User: What surface is this 63-residue minibinder meant to cover? The target is a STAS/SEC14 domain-containing protein from Clostridia.

Target sequence: MERYEVGLKKKSFSLSYNGGEIWCEHLDSLYDKKELLKEKFHQDLLNIGRPSTSSFLAVVLDESDVDLEILELIVEGFVGLKKQIRKVVFVGLTAKMKNYIKKRKTSTLFAMTCIDDLEKAKEWLITK

Starting binder: SREEKQKEIFEEYKERMEEAKKEGFSPKNAKIIFRNFKRVVNMNGMDPEYLEEVKKILESFEQ

Structure prediction before any mutation:
Amino acid sequence: MERYEVGLKKKSFSLSYNGGEIWCEHLDSLYDKKELLKEKFHQDLLNIGRPSTSSFLAVVLDESDVDLEILELIVEGFVGLKKQIRKVVFVGLTAKMKNYIKKRKTSTLFAMTCIDDLEKAKEWLITK
Amino acid sequence: SREEKQKEIFEEYKERMEEAKKEGFSPKNAKIIFRNFKRVVNMNGMDPEYLEEVKKILESFEQ
């Protein structure tokens, strides 16, 4: 059975993309397992916070049941890092969650947007 | 071809929905898969009839 176990086994990693480097945060395919999503993000946040890790982040959430608590936890996780995150793109949010990001982005020092196509999301991250 | 890729995507999600039913997914979790398929159909400009086919499978989770 490969329900949420597929999502748990997906690794988050740095990726070279068209001359830039991005971090792909895989929180997708966890369905209704919200506590597992939170734990996976907290463990990954240690890697995201390293100075060598890119400050251009793609957060993939396709097929995970994301609510406002989870989304705020992710945003606040990035805000709380000692290094300055530059850009965050969210992939796979519902319309309600996209509206939250639209309002929330006015209070962060990094750019945020929502793009449902991961390849287009990566393009946005490396575009000035 | 474009048509062949659209059919491959459709068959993948149809299979995923059928497997989810055999695994005992709740209607809520099945709907999560369907919403992602709907997004993929819209992004690729696929024939909306593909949505109706997979939606029939989603509706069977309520039975």

Model: The site is a largely acidic patch of target loops, comprising Tyr31, Asp32, Asp62 through Asp65, Thr94, Asp116 and Asp117, along with Glu2 and Arg3 in a helix. All structures and outcomes here are computed, and no experiment backs them.

User: The first trial is p.Met43Ile, in binder helix 2. The starting design, our initial reference, has no reliable docked position, so the contacts of Met43 are unknown. Does the variant hold onto the target as well as before?

Model: Yes, about as well, by prediction. It still cannot be placed with confidence, so no contacts explain the tie. A replacement enters the reference only when it does better.

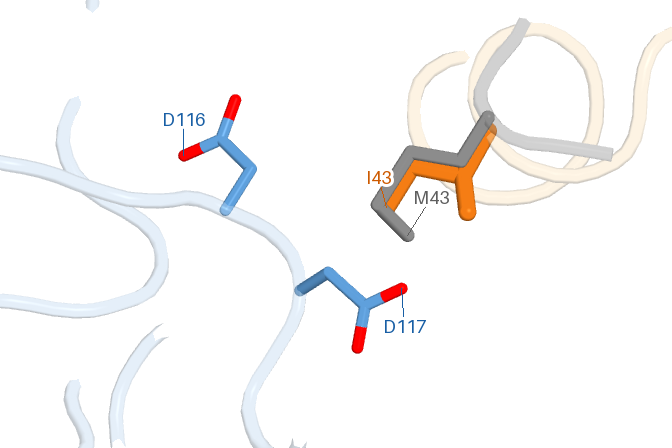
Binder p.Met43Ile is shown with the old side chain in gray, the new one in orange, and target Asp116 and Asp117 in blue. Only one of the repeated predictions is pictured each time, with dashes for its possible hydrogen bonds; the text follows the consensus of the predictions, so the two can differ.

User: Can p.Glu23Trp, at a helix 1 position whose contacts are equally uncertain, out-bind the reference?

Model: No, it is predicted to tie. The large aromatic side chain leaves the docking unresolved.

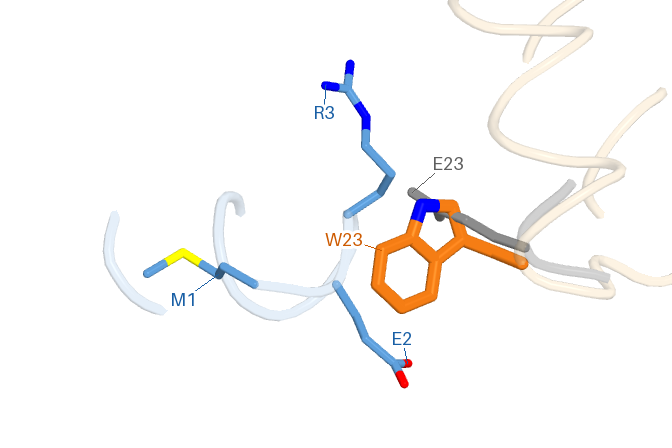
Binder p.Glu23Trp is shown with target Met1, Glu2 and Arg3.

User: Binder Asn36, in helix 2, has no assignable partners either. Can you tell me whether p.Asn36His improves or worsens binding?

Model: It improves predicted binding and becomes the reference. The binder now docks in a defined way, with His36 lying against target Asp62 and Glu63 and hydrogen bonding to the latter. The ring probably suits this acidic loop by offering both a packing surface and a hydrogen bond donor.

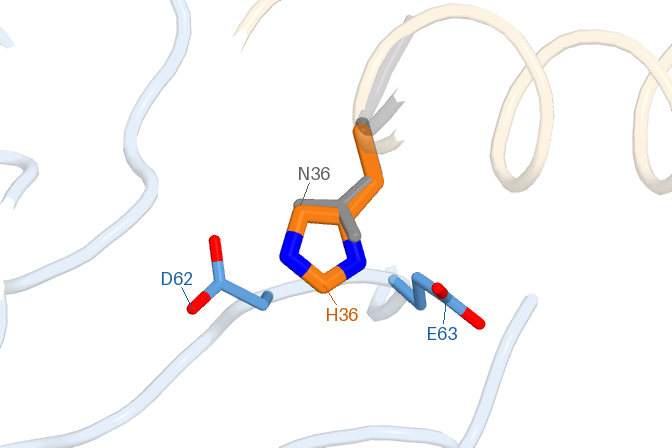
Binder p.Asn36His is shown with target Asp62 and Glu63.

User: In this reference, binder Glu23 hydrogen bonds to the backbone of target Arg3. Does p.Glu23Asp bind less well?

Model: No, it is modelled to bind about as well. The shorter aspartate only grazes target Met1 and Arg3, suggesting that the hydrogen bond is dispensable.

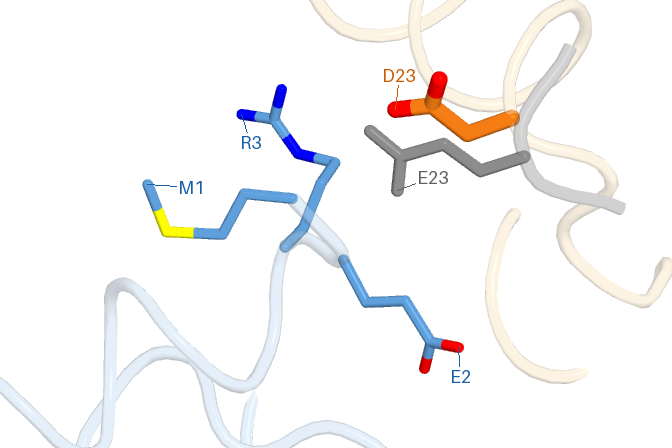
Binder p.Glu23Asp is shown with target Met1, Glu2 and Arg3.

User: Binder Arg39, in helix 2, forms a salt bridge with target Asp62 and rests on target Gly92. What is the predicted consequence of p.Arg39Met?

Model: None. Methionine gives up the bridge and lies against target Gly92 and Asp116. Elsewhere, binder Arg35 reaches target Thr94, binder Glu23 trades its hydrogen bond for a salt bridge with target Arg3, and binder Arg16 stops packing against that arginine. These gains and losses may cancel.

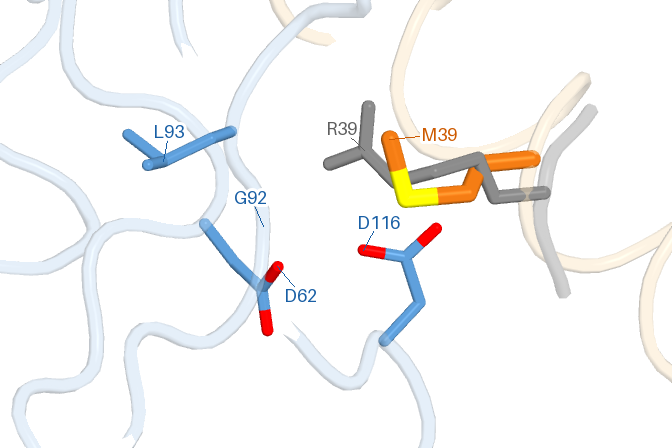
Binder p.Arg39Met is shown with target Asp62, Gly92, Leu93 and Asp116.

User: Binder Glu19, in helix 1, makes a salt bridge with target Arg3. Does p.Glu19Asp still hold on as well?

Model: Yes, the expected hold is similar. Aspartate keeps the bridge, while target Arg3 gains another with binder Glu23 and loses its packing with binder Arg16. Either acid seems long enough at position 19.

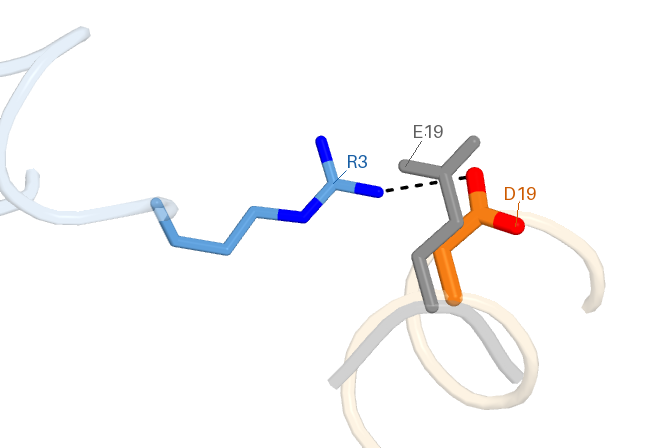
Binder p.Glu19Asp is shown with target Arg3.

User: With p.Glu23Leu, a hydrophobic residue replaces the glutamate bonded to the backbone of target Arg3. Can it out-bind the reference?

Model: No, the prediction is a tie. Leucine finds no lasting partner on the target, again implying that this position contributes little.

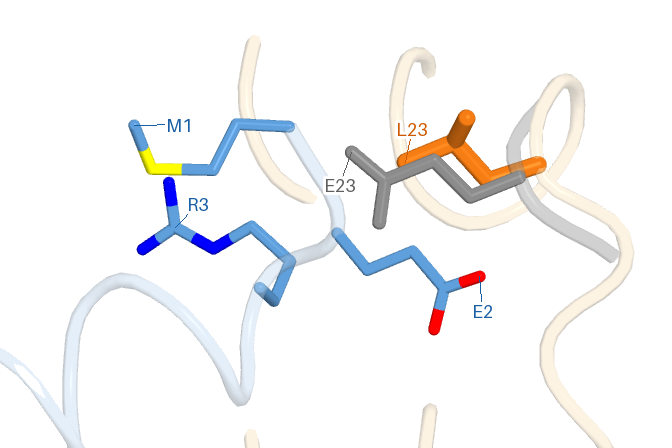
Binder p.Glu23Leu is shown with target Met1, Glu2 and Arg3.

User: Binder Arg16, in helix 1, forms a salt bridge with target Glu63, hydrogen bonds to target Tyr31, and touches target Arg3 despite their shared charge. Does p.Arg16Tyr improve or worsen binding?

Model: It worsens predicted binding, and the binder's placement becomes uncertain. Tyrosine removes the like-charge pairing but cannot form the salt bridge, so arginine's polar contacts probably outweigh any repulsion.

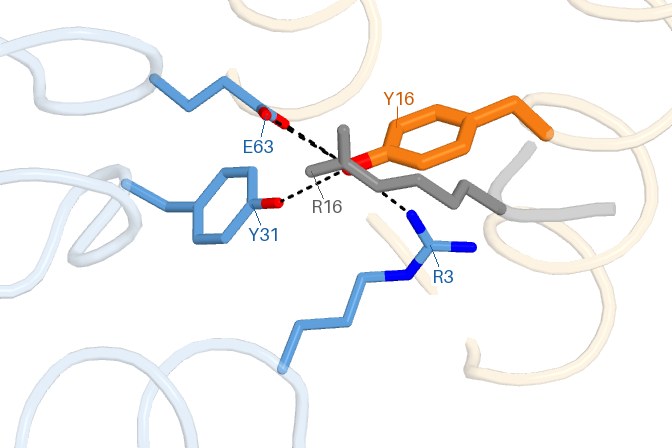
Binder p.Arg16Tyr is shown with target Arg3, Tyr31 and Glu63.

User: In binder helix 2, Asn29 sits against target Asp32 and hydrogen bonds to its side chain and backbone, while Met43 leans on target Asp116 and Asp117. Does p.Asn29Met + p.Met43Asn bind less well than the reference?

Model: Yes, far less well in the prediction, and no dependable docking remains. Methionine cannot reproduce the amide's hydrogen bonds at 29, and asparagine offers less packing surface at 43. Either or both could be responsible.

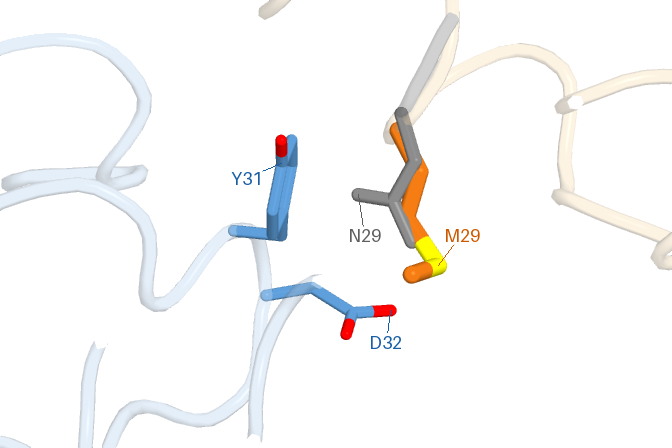
Binder p.Asn29Met is shown with target Tyr31 and Asp32.

User: Binder Ile32, in helix 2, nestles against target Tyr31, Glu63 and Asp65. What verdict describes the predicted consequence of p.Ile32Leu?

Model: Improvement. The gain is large, and Leu32 joins His36 in the reference. Leucine keeps those partners and adds target Ser64. It is the same size as isoleucine but branches farther from the backbone, so a better fit to the loop is the likely reason.

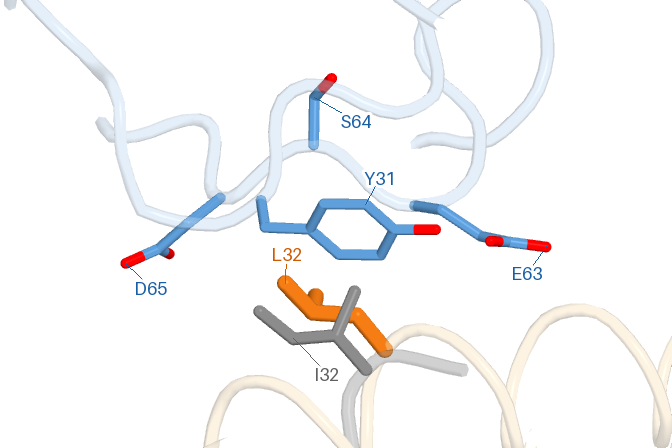
Binder p.Ile32Leu is shown with target Tyr31, Glu63, Ser64 and Asp65.

User: Binder Arg39 now bridges to target Asp62 and touches target Gly92 and Asp116, while binder Met43 covers target Asp116 and Asp117. Does p.Arg39Asn + p.Met43Ile hold on as well as before?

Model: Yes, and even better by prediction, so both are carried forward. The salt bridge is gone, leaving binder Asn39 against target Asp116 and binder Ile43 against target Asp117. Shorter, less flexible side chains may settle more easily here, but this trial cannot apportion the credit.

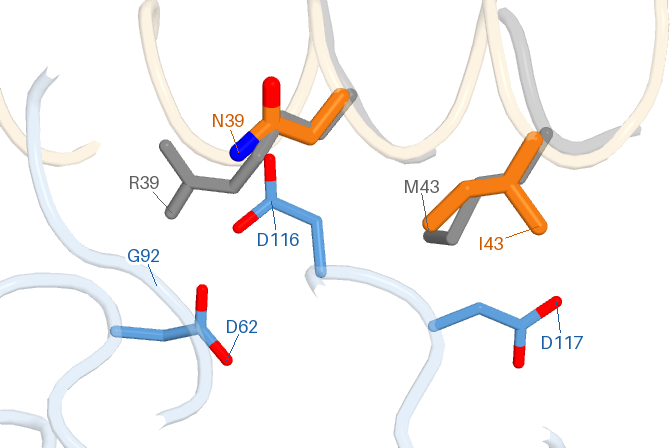
Binder p.Arg39Asn + p.Met43Ile is shown with target Asp62, Gly92, Asp116 and Asp117.

User: Binder Glu23 now has a salt bridge with target Arg3 but also lies near the negative charge of target Glu2. Can p.Glu23Asp out-bind this reference?

Model: No, the two are computed to be about level. Aspartate only brushes target Arg3. Losing an attraction together with a repulsion may leave little net change.

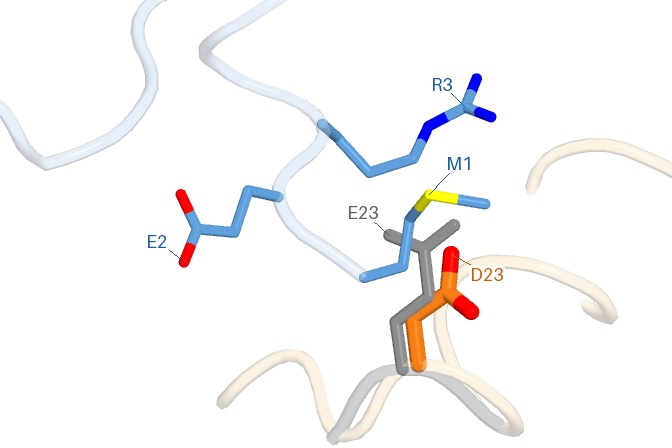
Binder p.Glu23Asp is shown with target Met1, Glu2 and Arg3.

User: Binder Glu18, in helix 1, has no consistent contact with the target. Does reversing its charge with p.Glu18Lys improve or worsen binding?

Model: Neither; the prediction looks neutral. Lysine also stays off the target, presumably too far away to benefit from the acidic surface.

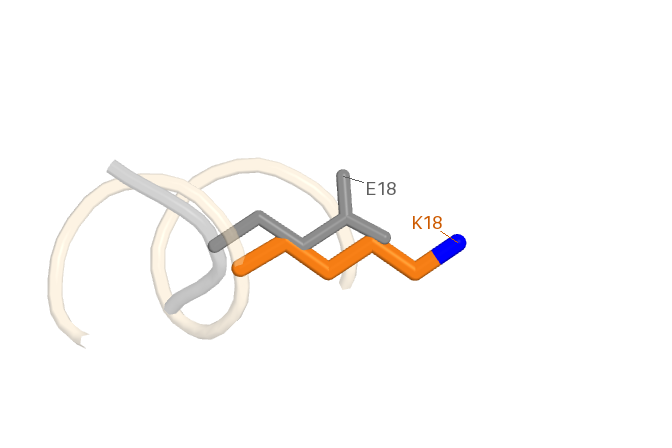
Binder p.Glu18Lys is shown with no target residue close enough to draw.

User: Binder Tyr13, in helix 1, just reaches target Glu63, and binder Ile33, in helix 2, presses against target Tyr31 and Glu63. Does p.Tyr13Leu + p.Ile33Lys bind less well than the reference?

Model: Yes, predicted binding is much weaker. Binder Leu13 makes no stable contact, while binder Lys33 hydrogen bonds to target Tyr31 and forms a salt bridge with target Glu63. However, that glutamate loses its bridge to binder Arg16 and its hydrogen bond to binder His36, and Arg16's charge no longer sits near target Arg3. Lysine may be displacing better partners, though removing the tyrosine could also matter.

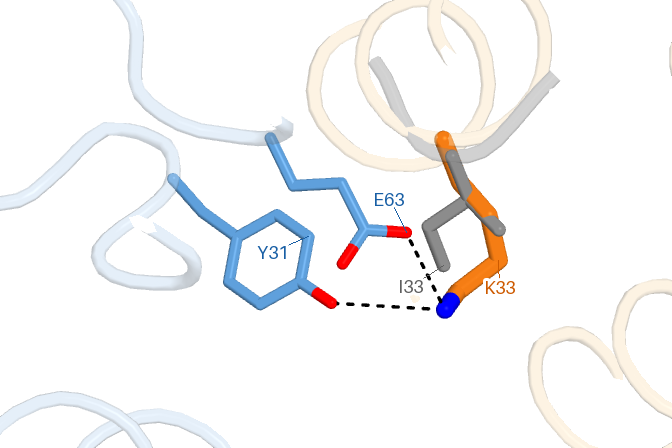
Binder p.Ile33Lys is shown with target Tyr31 and Glu63.

User: Binder Phe25, in a loop, rests on target Arg3 and Tyr31, and binder Glu23 still pairs with target Arg3 near target Glu2. What is predicted for p.Glu23Val + p.Phe25Arg?

Model: Decline. It is a steep one. Binder Val23 has no regular partner, and although binder Arg25 gains a salt bridge with target Glu2, the aromatic packing disappears. Binder Asn29 also loses its hydrogen bonds and packing with target Asp32. Since other replacements at 23 are tolerated, losing the phenylalanine is the likelier cause, but it is not tested alone.

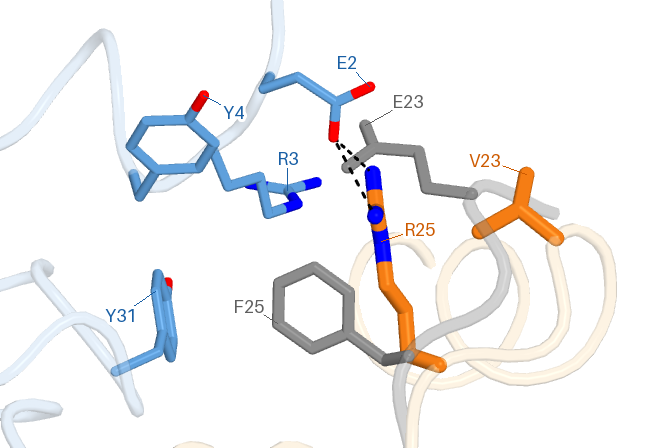
Binder p.Glu23Val + p.Phe25Arg is shown with target Glu2, Arg3, Tyr4 and Tyr31.

User: Binder Asn39 touches target Asp116, whereas binder Glu59, in helix 3, has no persistent target contact. Does p.Asn39Arg + p.Glu59Lys hold on as well as the reference?

Model: Yes, the modelled hold is about the same, so the reference stays. Binder Arg39 regains its bridge to target Asp62 and lies against target Gly92 and Asp116, while binder Lys59 stays out of the interface. This hints that Ile43 matters more than Asn39 in their joint gain, although the change at 59 clouds the comparison and p.Met43Ile alone is neutral in the starting design.

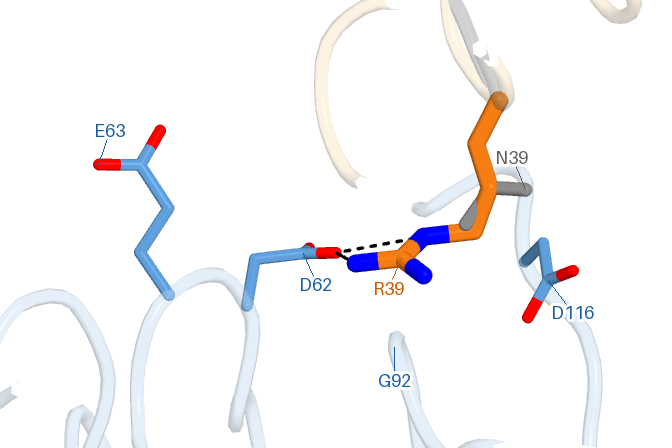
Binder p.Asn39Arg is shown with target Asp62, Glu63, Gly92 and Asp116.

User: Which design is best overall?

Model: The one carrying p.Ile32Leu + p.Asn36His + p.Arg39Asn + p.Met43Ile. It is predicted to bind far better than the starting design, with a confidently modelled interface.

Final binder: SREEKQKEIFEEYKERMEEAKKEGFSPKNAKLIFRHFKNVVNINGMDPEYLEEVKKILESFEQ

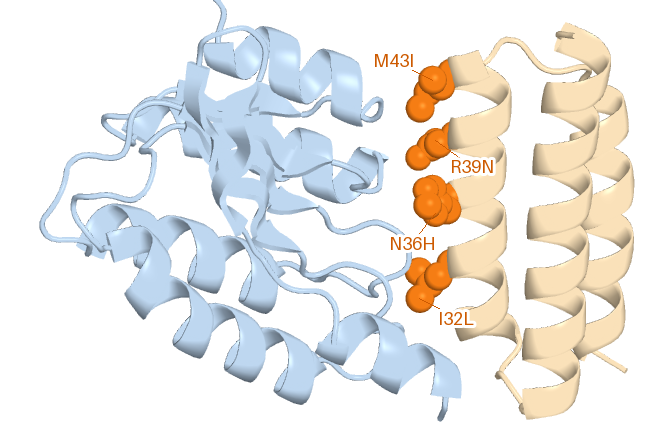
The whole final complex is shown with the target in pale blue, the binder in pale orange, and side chains that differ from the start as orange spheres.

User: What does this target want from a binder?

Model: The predictions favor close-fitting side chains along binder helix 2. The clearest gains come from leucine at 32, against target Tyr31 and Glu63 through Asp65, and histidine at 36, hydrogen bonding to target Glu63. Asparagine at 39 and isoleucine at 43 help as a pair beside target Asp116 and Asp117, though 39 accepts varied chemistry.

They also favor keeping binder Arg16 for its salt bridge to target Glu63. Less certainly, because the evidence comes from paired replacements, they favor an aromatic ring at 25, a hydrogen-bonding amide at 29 and a hydrophobic residue at 33, all around target Tyr31 and Asp32. Either acid at binder position 19 pairs with target Arg3. Binder Lys28 bridges to target Asp65 and binder Arg35 touches target Thr94, but neither is varied, and single replacements at 18 and 23 make little difference.

What to avoid is trading packing residues for positive charges simply because the site is acidic. The variants with lysine at 33 or arginine at 25 each gain a salt bridge, lose established contacts nearby, and are predicted to bind far worse.